The binder, an antibody Fv, covers a mostly helical surface on the MerR-type helix-turn-helix domain of MlrA, a transcriptional regulator from Escherichia coli. Small hydrophobic patches lie among charged side chains there, and the site extends onto neighboring loops and strands.

Target sequence: LYTIGEVALLCDINPVTLRAWQRRYGLLKPQRTDGGHRLFNDADIDRIREIKRWIDNGVQVSKVKMLLSN

Starting design: VH: EVQLVQSGAEVKKPGASVKVSCKASGYSFTYASMHWVRQAPGQGLEWIGGIFPDSGLTKYRQKFQGRVTMTADTSTSTVYMELSSLRSEDTAVYYCARFDVSDDGPDAIFGLDVWGQGTLVTVSS VL: DVQVTQSPSSLSASVGDRVTITCRSSQSDPYSPDDKMLSWYLHKPGKAPQLLIYEVSNLYSGVPDRFSGSGSGTDFTLTISSLQPEDFATYYCMQEIGWRPTFGQGTKVEIK

Structure prediction before any mutation:
């Protein structure tokens, strides 16, 4: 499992962005620690990379959720 | 109280290496990264790279790739930056700085919030 | 590479003046158009830099409210509403995109 900061480094993305994707756009469902910190597994990382690919291909972040494979 | 205390000043010859330490206290390494930033005389601040101490994950500015290595010893709460093949233009004050990546709602801080006192590294022939 | 340019490079001002410093980035973050990792720092010779503002406009704890930040896209501003003697320093913005911070070249604020 990875913290939000570690995922940000691994995926070349800002942690503020990951927070917004989860909170505002509902794109991510990471696990939580007892202290409330987000933890990401390999499937979460794969989803982050899928979201990046949609955005790189011109999809607005607000419209990505309906395009994600579950 | 969060503190970062760095090792003392160093004088090196060109071609040598330097290893600067940064000892942290007052917080958990788990959710923060440690970054290194330098300032050469008459110049601005320059980011060198960063490390997550618990995982050992690192990222370096491209300009330093191949010359810089960042490591951590979590048992002593210390982060190290080693810069090799030193040149006179590496003369600078080197700072460590904490990047707090807390993801608690309104308390989250995404910035270099705590800095070490700086370490002068002088490279002269 | 992201390039971050501050304007002006230096300025002279008196205590009580309103000071405005701008920071312009060569690119914006494509993955988070509404949330930016742009921060401002104060640096005096012989001392460590100090965080003033994070995420564009959030005042760091203990920083006086005469400091404020604003901006969006690629253009950002630090404002000091009434300059105090302790505010004569060099100011840096820092933008992070893709876990790669870049500092601006700095703005030196000197006493007139």
């Amino acid at each position: 499992l990875y913290t939000i900061g570690e995922v940000a480094l691994l995926c070349d993305i800002n942690p503020v962005t990951l927070r917004a994707w989860q909170r505002r756009y509902g794109l991510l469902k990471p696990q939580r620690t007892d202290g409330g910190h987000r933890l990401f597994n390999d499937a979460d990382i794969d989803r982050i990379r899928e979201i990046k690919r949609w955005i790189d291909n011109g999809v607005q972040v607000s419209k990505v959720k309906m395009l994600l494979s579950n | 109280e969060v503190q970062l205390v760095q090792s003392g000043a160093e004088v090196k010859k060109p071609g040598a290496s330097v290893k600067v330490s940064c000892k942290a206290s007052g917080y958990s390494f788990t959710y923060a990264s440690m970054h290194w930033v330098r300032q050469a005389p008459g110049q601005g601040l320059e980011w060198i790279g960063g490390i997550f101490p618990d995982s050992g994950l690192t990222k370096y500015r491209q300009k330093f790739q191949g010359r810089v290595t960042m490591t951590a010893d979590t048992s002593t709460s210390t982060v190290y930056m080693e810069l090799s093949s030193l040149r006179s233009e590496d003369t600078a004050v080197y700072y460590c700085a904490r990047f707090d990546v807390s993801d608690d709602g309104p308390d989250a801080i995404f910035g270099l919030d705590v800095w070490g006192q700086g370490t002068l590294v002088t490279v002269s022939s | 590479d992201v390039q971050v340019t501050q304007s002006p490079s230096s300025l002279s001002a008196s205590v009580g003046d309103r000071v405005t410093i701008t920071c312009r980035s060569s690119q914006s973050d494509p993955y988070s158009p509404d949330d930016k990792m742009l921060s401002w720092y104060l640096h005096k010779p012989g001392k460590a830099p100090q965080l003033l503002i994070y995420e564009v406009s959030n005042l760091y704890s203990g920083v006086p409210d005469r400091f404020s930040g604003s901006g969006s896209g690629t253009d950002f501003t630090l404002t000091i509403s009434s300059l105090q003697p302790e505010d004569f320093a060099t100011y840096y913005c820092m933008q992070e995109i893709g876990w790669r911070p870049t500092f601006g070249q700095g703005t030196k604020v000197e006493i007139k």

Binder residues carry H: for the heavy chain or L: for the light chain, while target residues have no prefix. Numbering runs sequentially along each chain. Each candidate is made from the best design so far, the reference, and compared with it. All structures and all shifts in binding come from prediction, not measurement.

## Candidate 1

Problem: What happens when H:D54K, H:D104S and L:W99Y arrive together?

Solution: The candidate scores above the starting design and becomes the reference. H:Asp104 only grazes the target, whereas H:Ser104 rests against His37 and makes a backbone hydrogen bond to it. L:Tyr99 keeps the tryptophan's contacts with Ala8, Leu9 and Asn14 and adds Pro15. Neither residue at H:54 makes a lasting contact. The added contacts may explain the gain, but no single mutation can claim it.

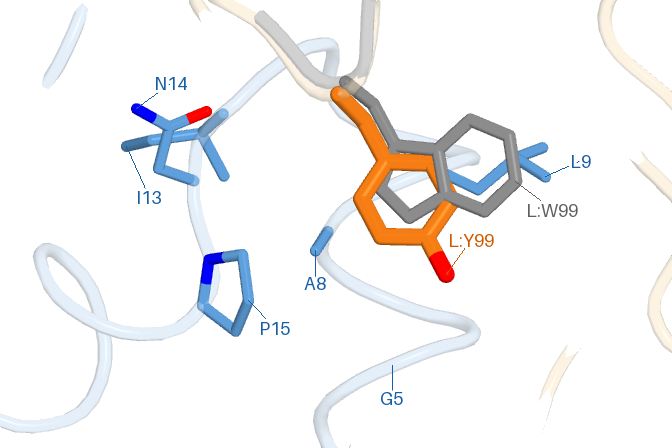
L:W99Y beside Ala8, Leu9, Asn14 and Pro15, with the old side chain gray, the new one orange and target residues blue. In every panel, a dashed line is a polar contact in that particular model; the text follows the consensus of the predictions, so the two can differ.

## Candidate 2

Problem: How does the heavy chain's third loop respond to H:D103R and H:S104T?

Solution: It yields a design that scores below the reference. H:Asp103 forms a salt bridge with Arg38 and hydrogen-bonds to its backbone; arginine holds no contact, plausibly because like charges repel. H:Thr104 trades His37 for Ile4 and a hydrogen bond to Arg38, apparently too little to compensate.

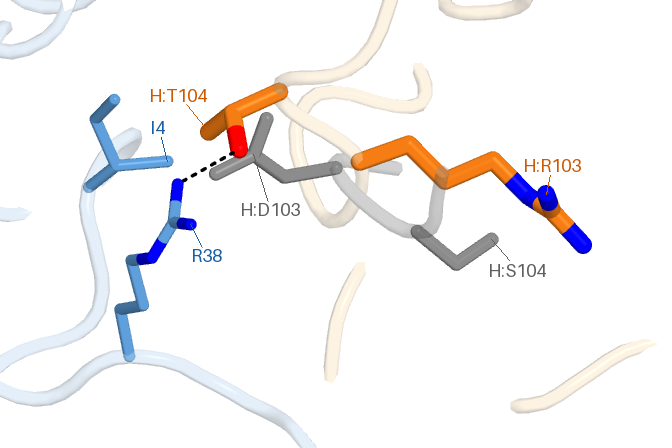
H:D103R and H:S104T near Ile4 and Arg38, with the old binder overlaid on the new pose.

## Candidate 3

Problem: H:A108E adds a charge and L:Y31N removes a ring. Where does the balance fall?

Solution: It scores about level with the reference, which stays. L:Tyr31 lies against Ile13, Trp21, Lys52, Ile55 and Asp56, while asparagine merely brushes Asp56. H:Glu108, however, reaches Ile4 and pairs with Arg38, which alanine does not. Gain and loss may cancel, though the binder also shifts position.

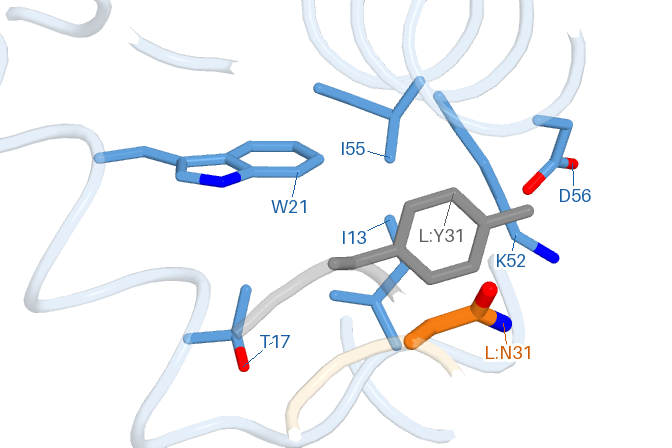
L:Y31N with Ile13, Trp21, Lys52, Ile55 and Asp56.

## Candidate 4

Problem: What would you expect from H:S55Y, H:K59M and L:E55T?

Solution: This combination scores far below the reference. Salt bridges vanish between H:Lys59 and Asp12 and between L:Glu55 and Arg19, leaving methionine against Leu9 and threonine scarcely reaching Val16. H:Tyr55 exchanges serine's hydrogen bond to Glu6 for packing there and contacts with Leu1 and Tyr2. The lost charge pairs are the likeliest cause.

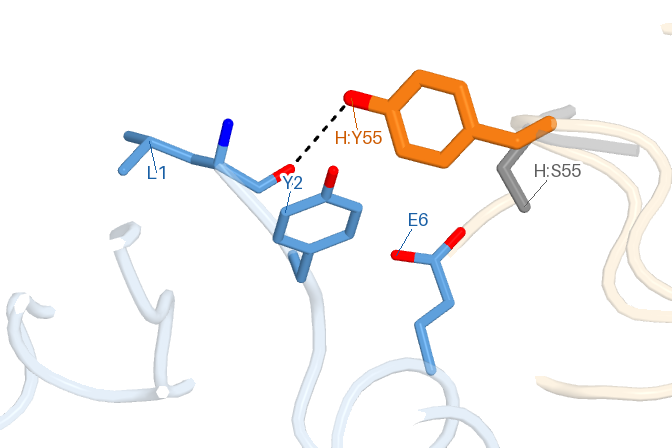
H:S55Y beside Leu1, Tyr2 and Glu6.

## Candidate 5

Problem: Do the smaller side chains of H:F52I and L:S32A make a difference?

Solution: The pair probably scores below the reference. Isoleucine meets Gly5, Glu6 and Leu9 just as H:Phe52 does, though perhaps less snugly than a flat ring. L:Ala32 still touches Thr17 but lacks the hydroxyl that hydrogen-bonds to it. Either could carry a cost.

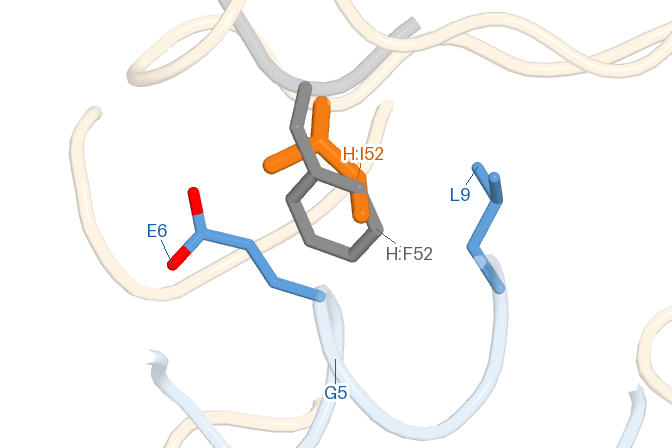
H:F52I against Gly5, Glu6 and Leu9.

## Candidate 6

Problem: Where do H:T30L and L:E96S leave the design?

Solution: It scores much the same, and the reference stands. L:Ser96 keeps the backbone hydrogen bond to Asn14 and adds one from its side chain, while H:Leu30 gives up a faint touch on Thr3. Elsewhere H:Lys59 loses its bond to the Leu9 backbone, so the changes may offset each other.

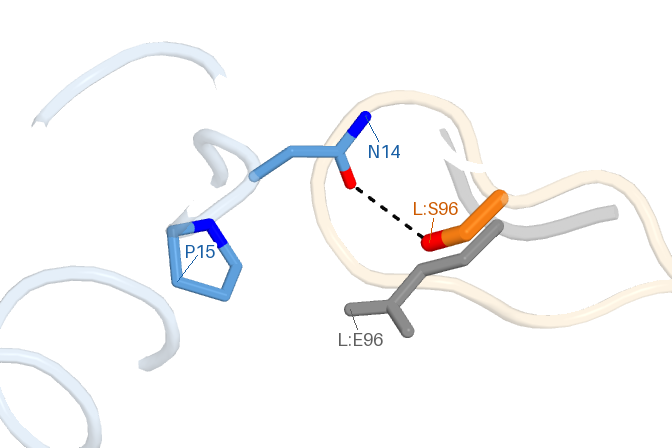
L:E96S next to Asn14 and Pro15.

## Candidate 7

Problem: Both H:Y31T and H:S104R sit near His37. What follows?

Solution: The candidate scores on a par with the reference and is not kept. Threonine loses the tyrosine's packing against Thr3 and His37, and arginine only skims His37 where serine bonds to it. A new salt bridge from H:Asp107 to Arg38 may make up the difference.

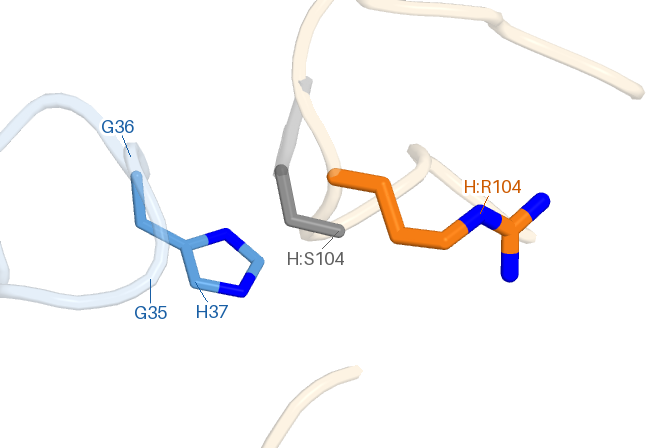
H:S104R near Gly35, Gly36 and His37.

## Candidate 8

Problem: How does the light chain fare with L:E55Y and L:I97Q?

Solution: The result scores far below the reference. L:Tyr55 still lies against Val16 but cannot form glutamate's salt bridge with Arg19, which echoes candidate 4 and suggests that the charge matters. Position L:97 hardly reaches Asn14 with either residue, although an indirect effect remains possible.

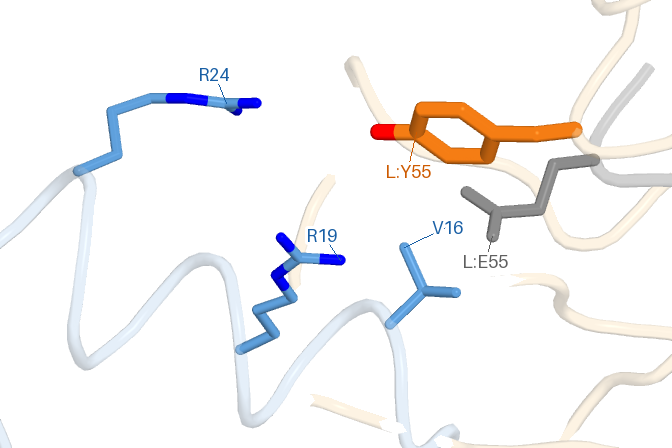
L:E55Y with Val16, Arg19 and Arg24.

## Candidate 9

Problem: Suppose the mutations are H:F52R and H:S102N. Which way does the prediction move?

Solution: Probably down, with the design scoring below the reference. H:Arg52 gains a hydrogen bond to Thr3 but leaves Leu9, which presumably suits a hydrophobic partner better. H:Asn102 loses serine's marginal contact with His37, and the bond between H:Ser55 and Glu6 also disappears.

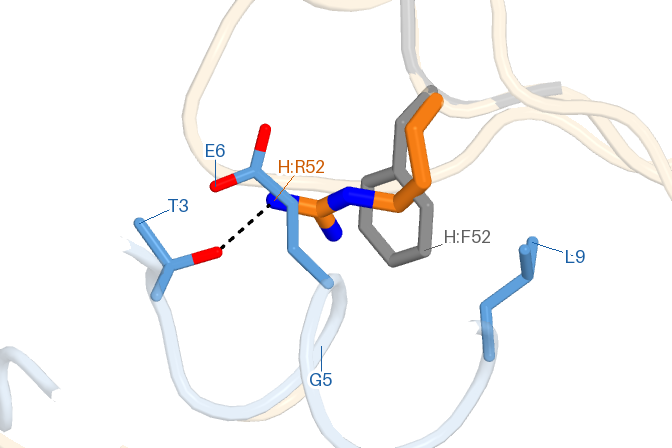
H:F52R among Thr3, Gly5, Glu6 and Leu9.

## Candidate 10

Problem: What comes of pairing L:M37F with L:I97E?

Solution: Together they score far below the reference. Flexible L:Met37 fits along Asn14, Pro15 and Val16, whereas the rigid ring meets only Val16. L:Glu97, like isoleucine, just grazes Asn14, and elsewhere H:Lys59 loses its salt bridge with Asp12. The ring may fit poorly, but both replacements of L:Ile97 accompany large drops, so that position is suspect too.

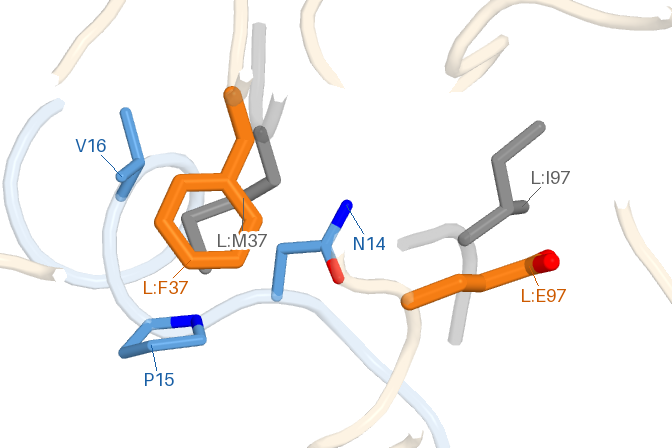
L:M37F and L:I97E around Asn14, Pro15 and Val16.

## Candidate 11

Problem: H:Y31Q removes an aromatic residue and L:E55W introduces one. What is the net effect?

Solution: The design scores below the reference. Glutamine keeps only a trace of the tyrosine's contact with His37 and none with Thr3. Tryptophan covers Val16 without pairing with Arg19. Since candidate 7 tolerates losing H:Tyr31, the missing salt bridge seems the better explanation.

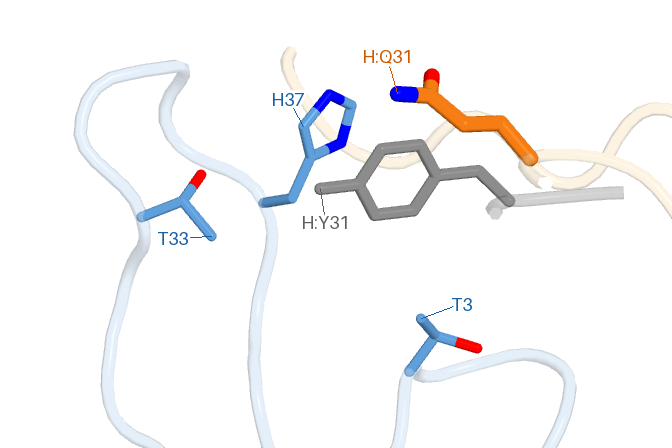
H:Y31Q near Thr3, Thr33 and His37.

## Candidate 12

Problem: What do the neighboring mutations H:V101Y and H:S102D do?

Solution: They score above the reference, and both are carried forward. Valine touches Gly5 alone, while the larger tyrosine spans Gly5 and Pro15, residues that offer a good seat for a ring. H:Asp102 turns a glancing contact with His37 into a hydrogen bond. Either or both may supply the gain.

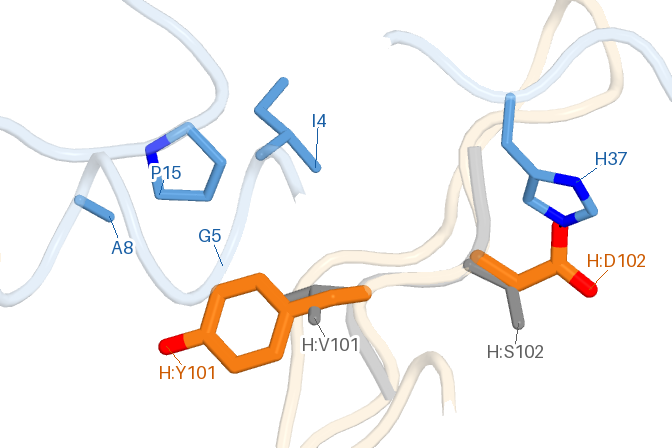
H:V101Y and H:S102D with Gly5, Pro15 and His37.

## Candidate 13

Problem: How do L:D29N and L:M37A affect the light chain's first loop?

Solution: The candidate scores about even with the reference, which remains. The hydrogen bond from L:29 moves from Asn14 to Thr17. Alanine loses methionine's contact with Pro15 but retains Asn14 and Val16. Set beside candidate 10, this hints that L:37 accepts shrinking more readily than a ring.

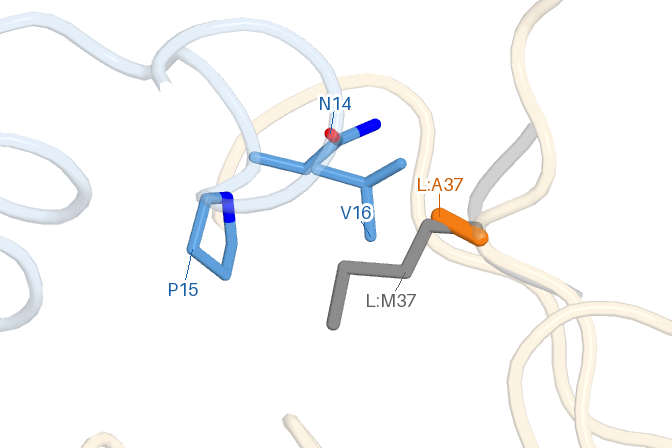
L:M37A beside Asn14, Pro15 and Val16.

## Candidate 14

Problem: H:F52I, L:D29N and L:S32A have all appeared before. How do they behave together?

Solution: This trio scores slightly below the reference. Isoleucine keeps Glu6 and Leu9 but now loses Gly5, and H:Tyr101 slips off Pro15. L:Asn29 again switches to Thr17, which L:32 touches as either serine or alanine. Thinner packing around H:52 is a reasonable reading.

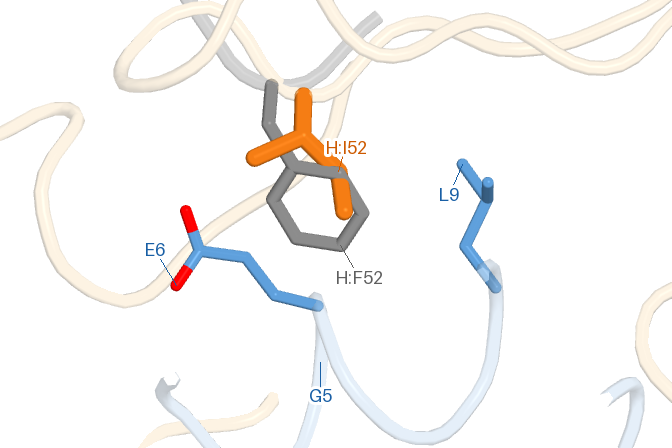
H:F52I with Gly5, Glu6 and Leu9.

## Candidate 15

Problem: What does extra aromatic bulk from H:F110W and L:D35F bring?

Solution: A design that scores below the reference. Tryptophan keeps the contacts of H:Phe110 with Ile4, Pro15 and Val16 and adds Arg19. L:Phe35 lies against Val16, Ala20 and Arg24, but aspartate's salt bridge with Arg24 is gone. Added packing may be a poor exchange for that charge pair.

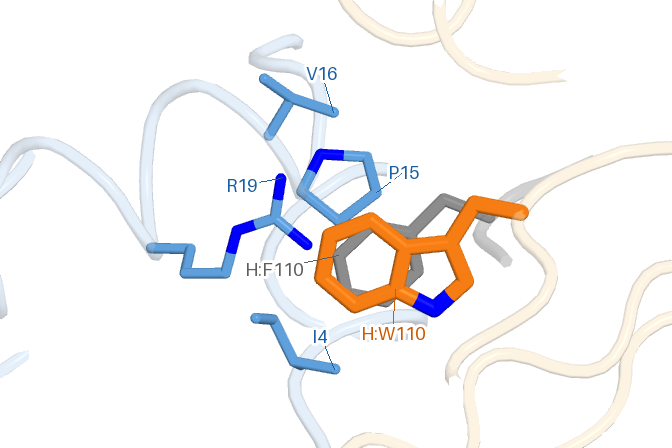
H:F110W among Ile4, Pro15, Val16 and Arg19.

## Candidate 16

Problem: What changes with H:G111A and L:K36Q?

Solution: The candidate scores slightly above the reference and replaces it. Neither residue at H:111 holds onto the target, and glutamine drops lysine's faint contact with Val16, so direct contacts do not explain the gain. New hydrogen bonds from L:Asp29 to Thr17 and from the L:Gly98 backbone to Asn14 may reflect subtle loop adjustments.

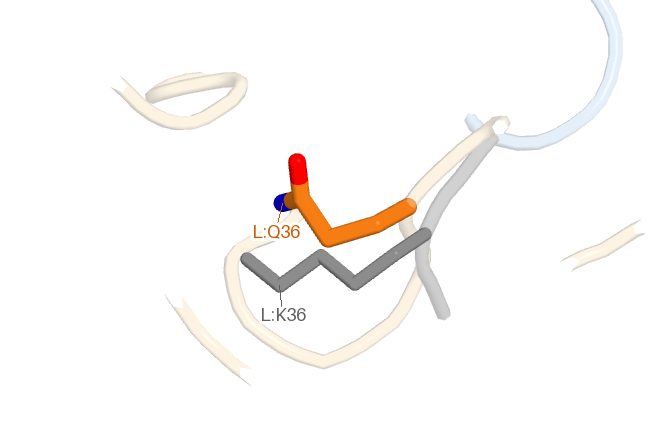
L:K36Q, with no target residue near enough to be drawn.

## The resulting design

Candidate 16 is the best overall and scores far above the start in predicted binding. It carries H:D54K, H:V101Y, H:S102D, H:D104S, H:G111A, L:K36Q and L:W99Y, and its interface is modelled with confidence.

Final design: VH: EVQLVQSGAEVKKPGASVKVSCKASGYSFTYASMHWVRQAPGQGLEWIGGIFPKSGLTKYRQKFQGRVTMTADTSTSTVYMELSSLRSEDTAVYYCARFDYDDSGPDAIFALDVWGQGTLVTVSS VL: DVQVTQSPSSLSASVGDRVTITCRSSQSDPYSPDDQMLSWYLHKPGKAPQLLIYEVSNLYSGVPDRFSGSGSGTDFTLTISSLQPEDFATYYCMQEIGYRPTFGQGTKVEIK

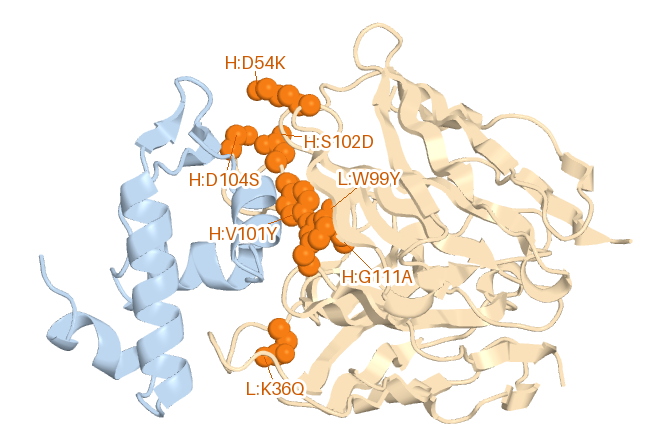
The whole final complex, with the target pale blue, the binder pale orange and side chains that differ from the start as orange spheres.

## What this target wants

The predictions favor acidic side chains facing the target's arginines: L:Glu55 at Arg19, L:Asp35 at Arg24 and H:Asp103 at Arg38. H:Lys59 supplies the opposite charge for Asp12.

They also favor aromatic cover on the hydrophobic patches, with H:Phe52 over Gly5 and Leu9, H:Tyr101 over Gly5 and Pro15, H:Phe110 over Ile4, Pro15 and Val16, and L:Tyr99 on Leu9. Short polar residues, H:Asp102 and H:Ser104, suit His37, while the light chain hydrogen-bonds to Asn14. H:Tyr31 and L:Tyr31 add packing but appear replaceable when other contacts form.

Because the mutations come in groups, each preference is an inference. With that caution, the predictions argue against trading salt bridges for bulk, placing a positive charge at H:103, replacing H:Phe52, or combining a ring at L:37 with an acid at L:97.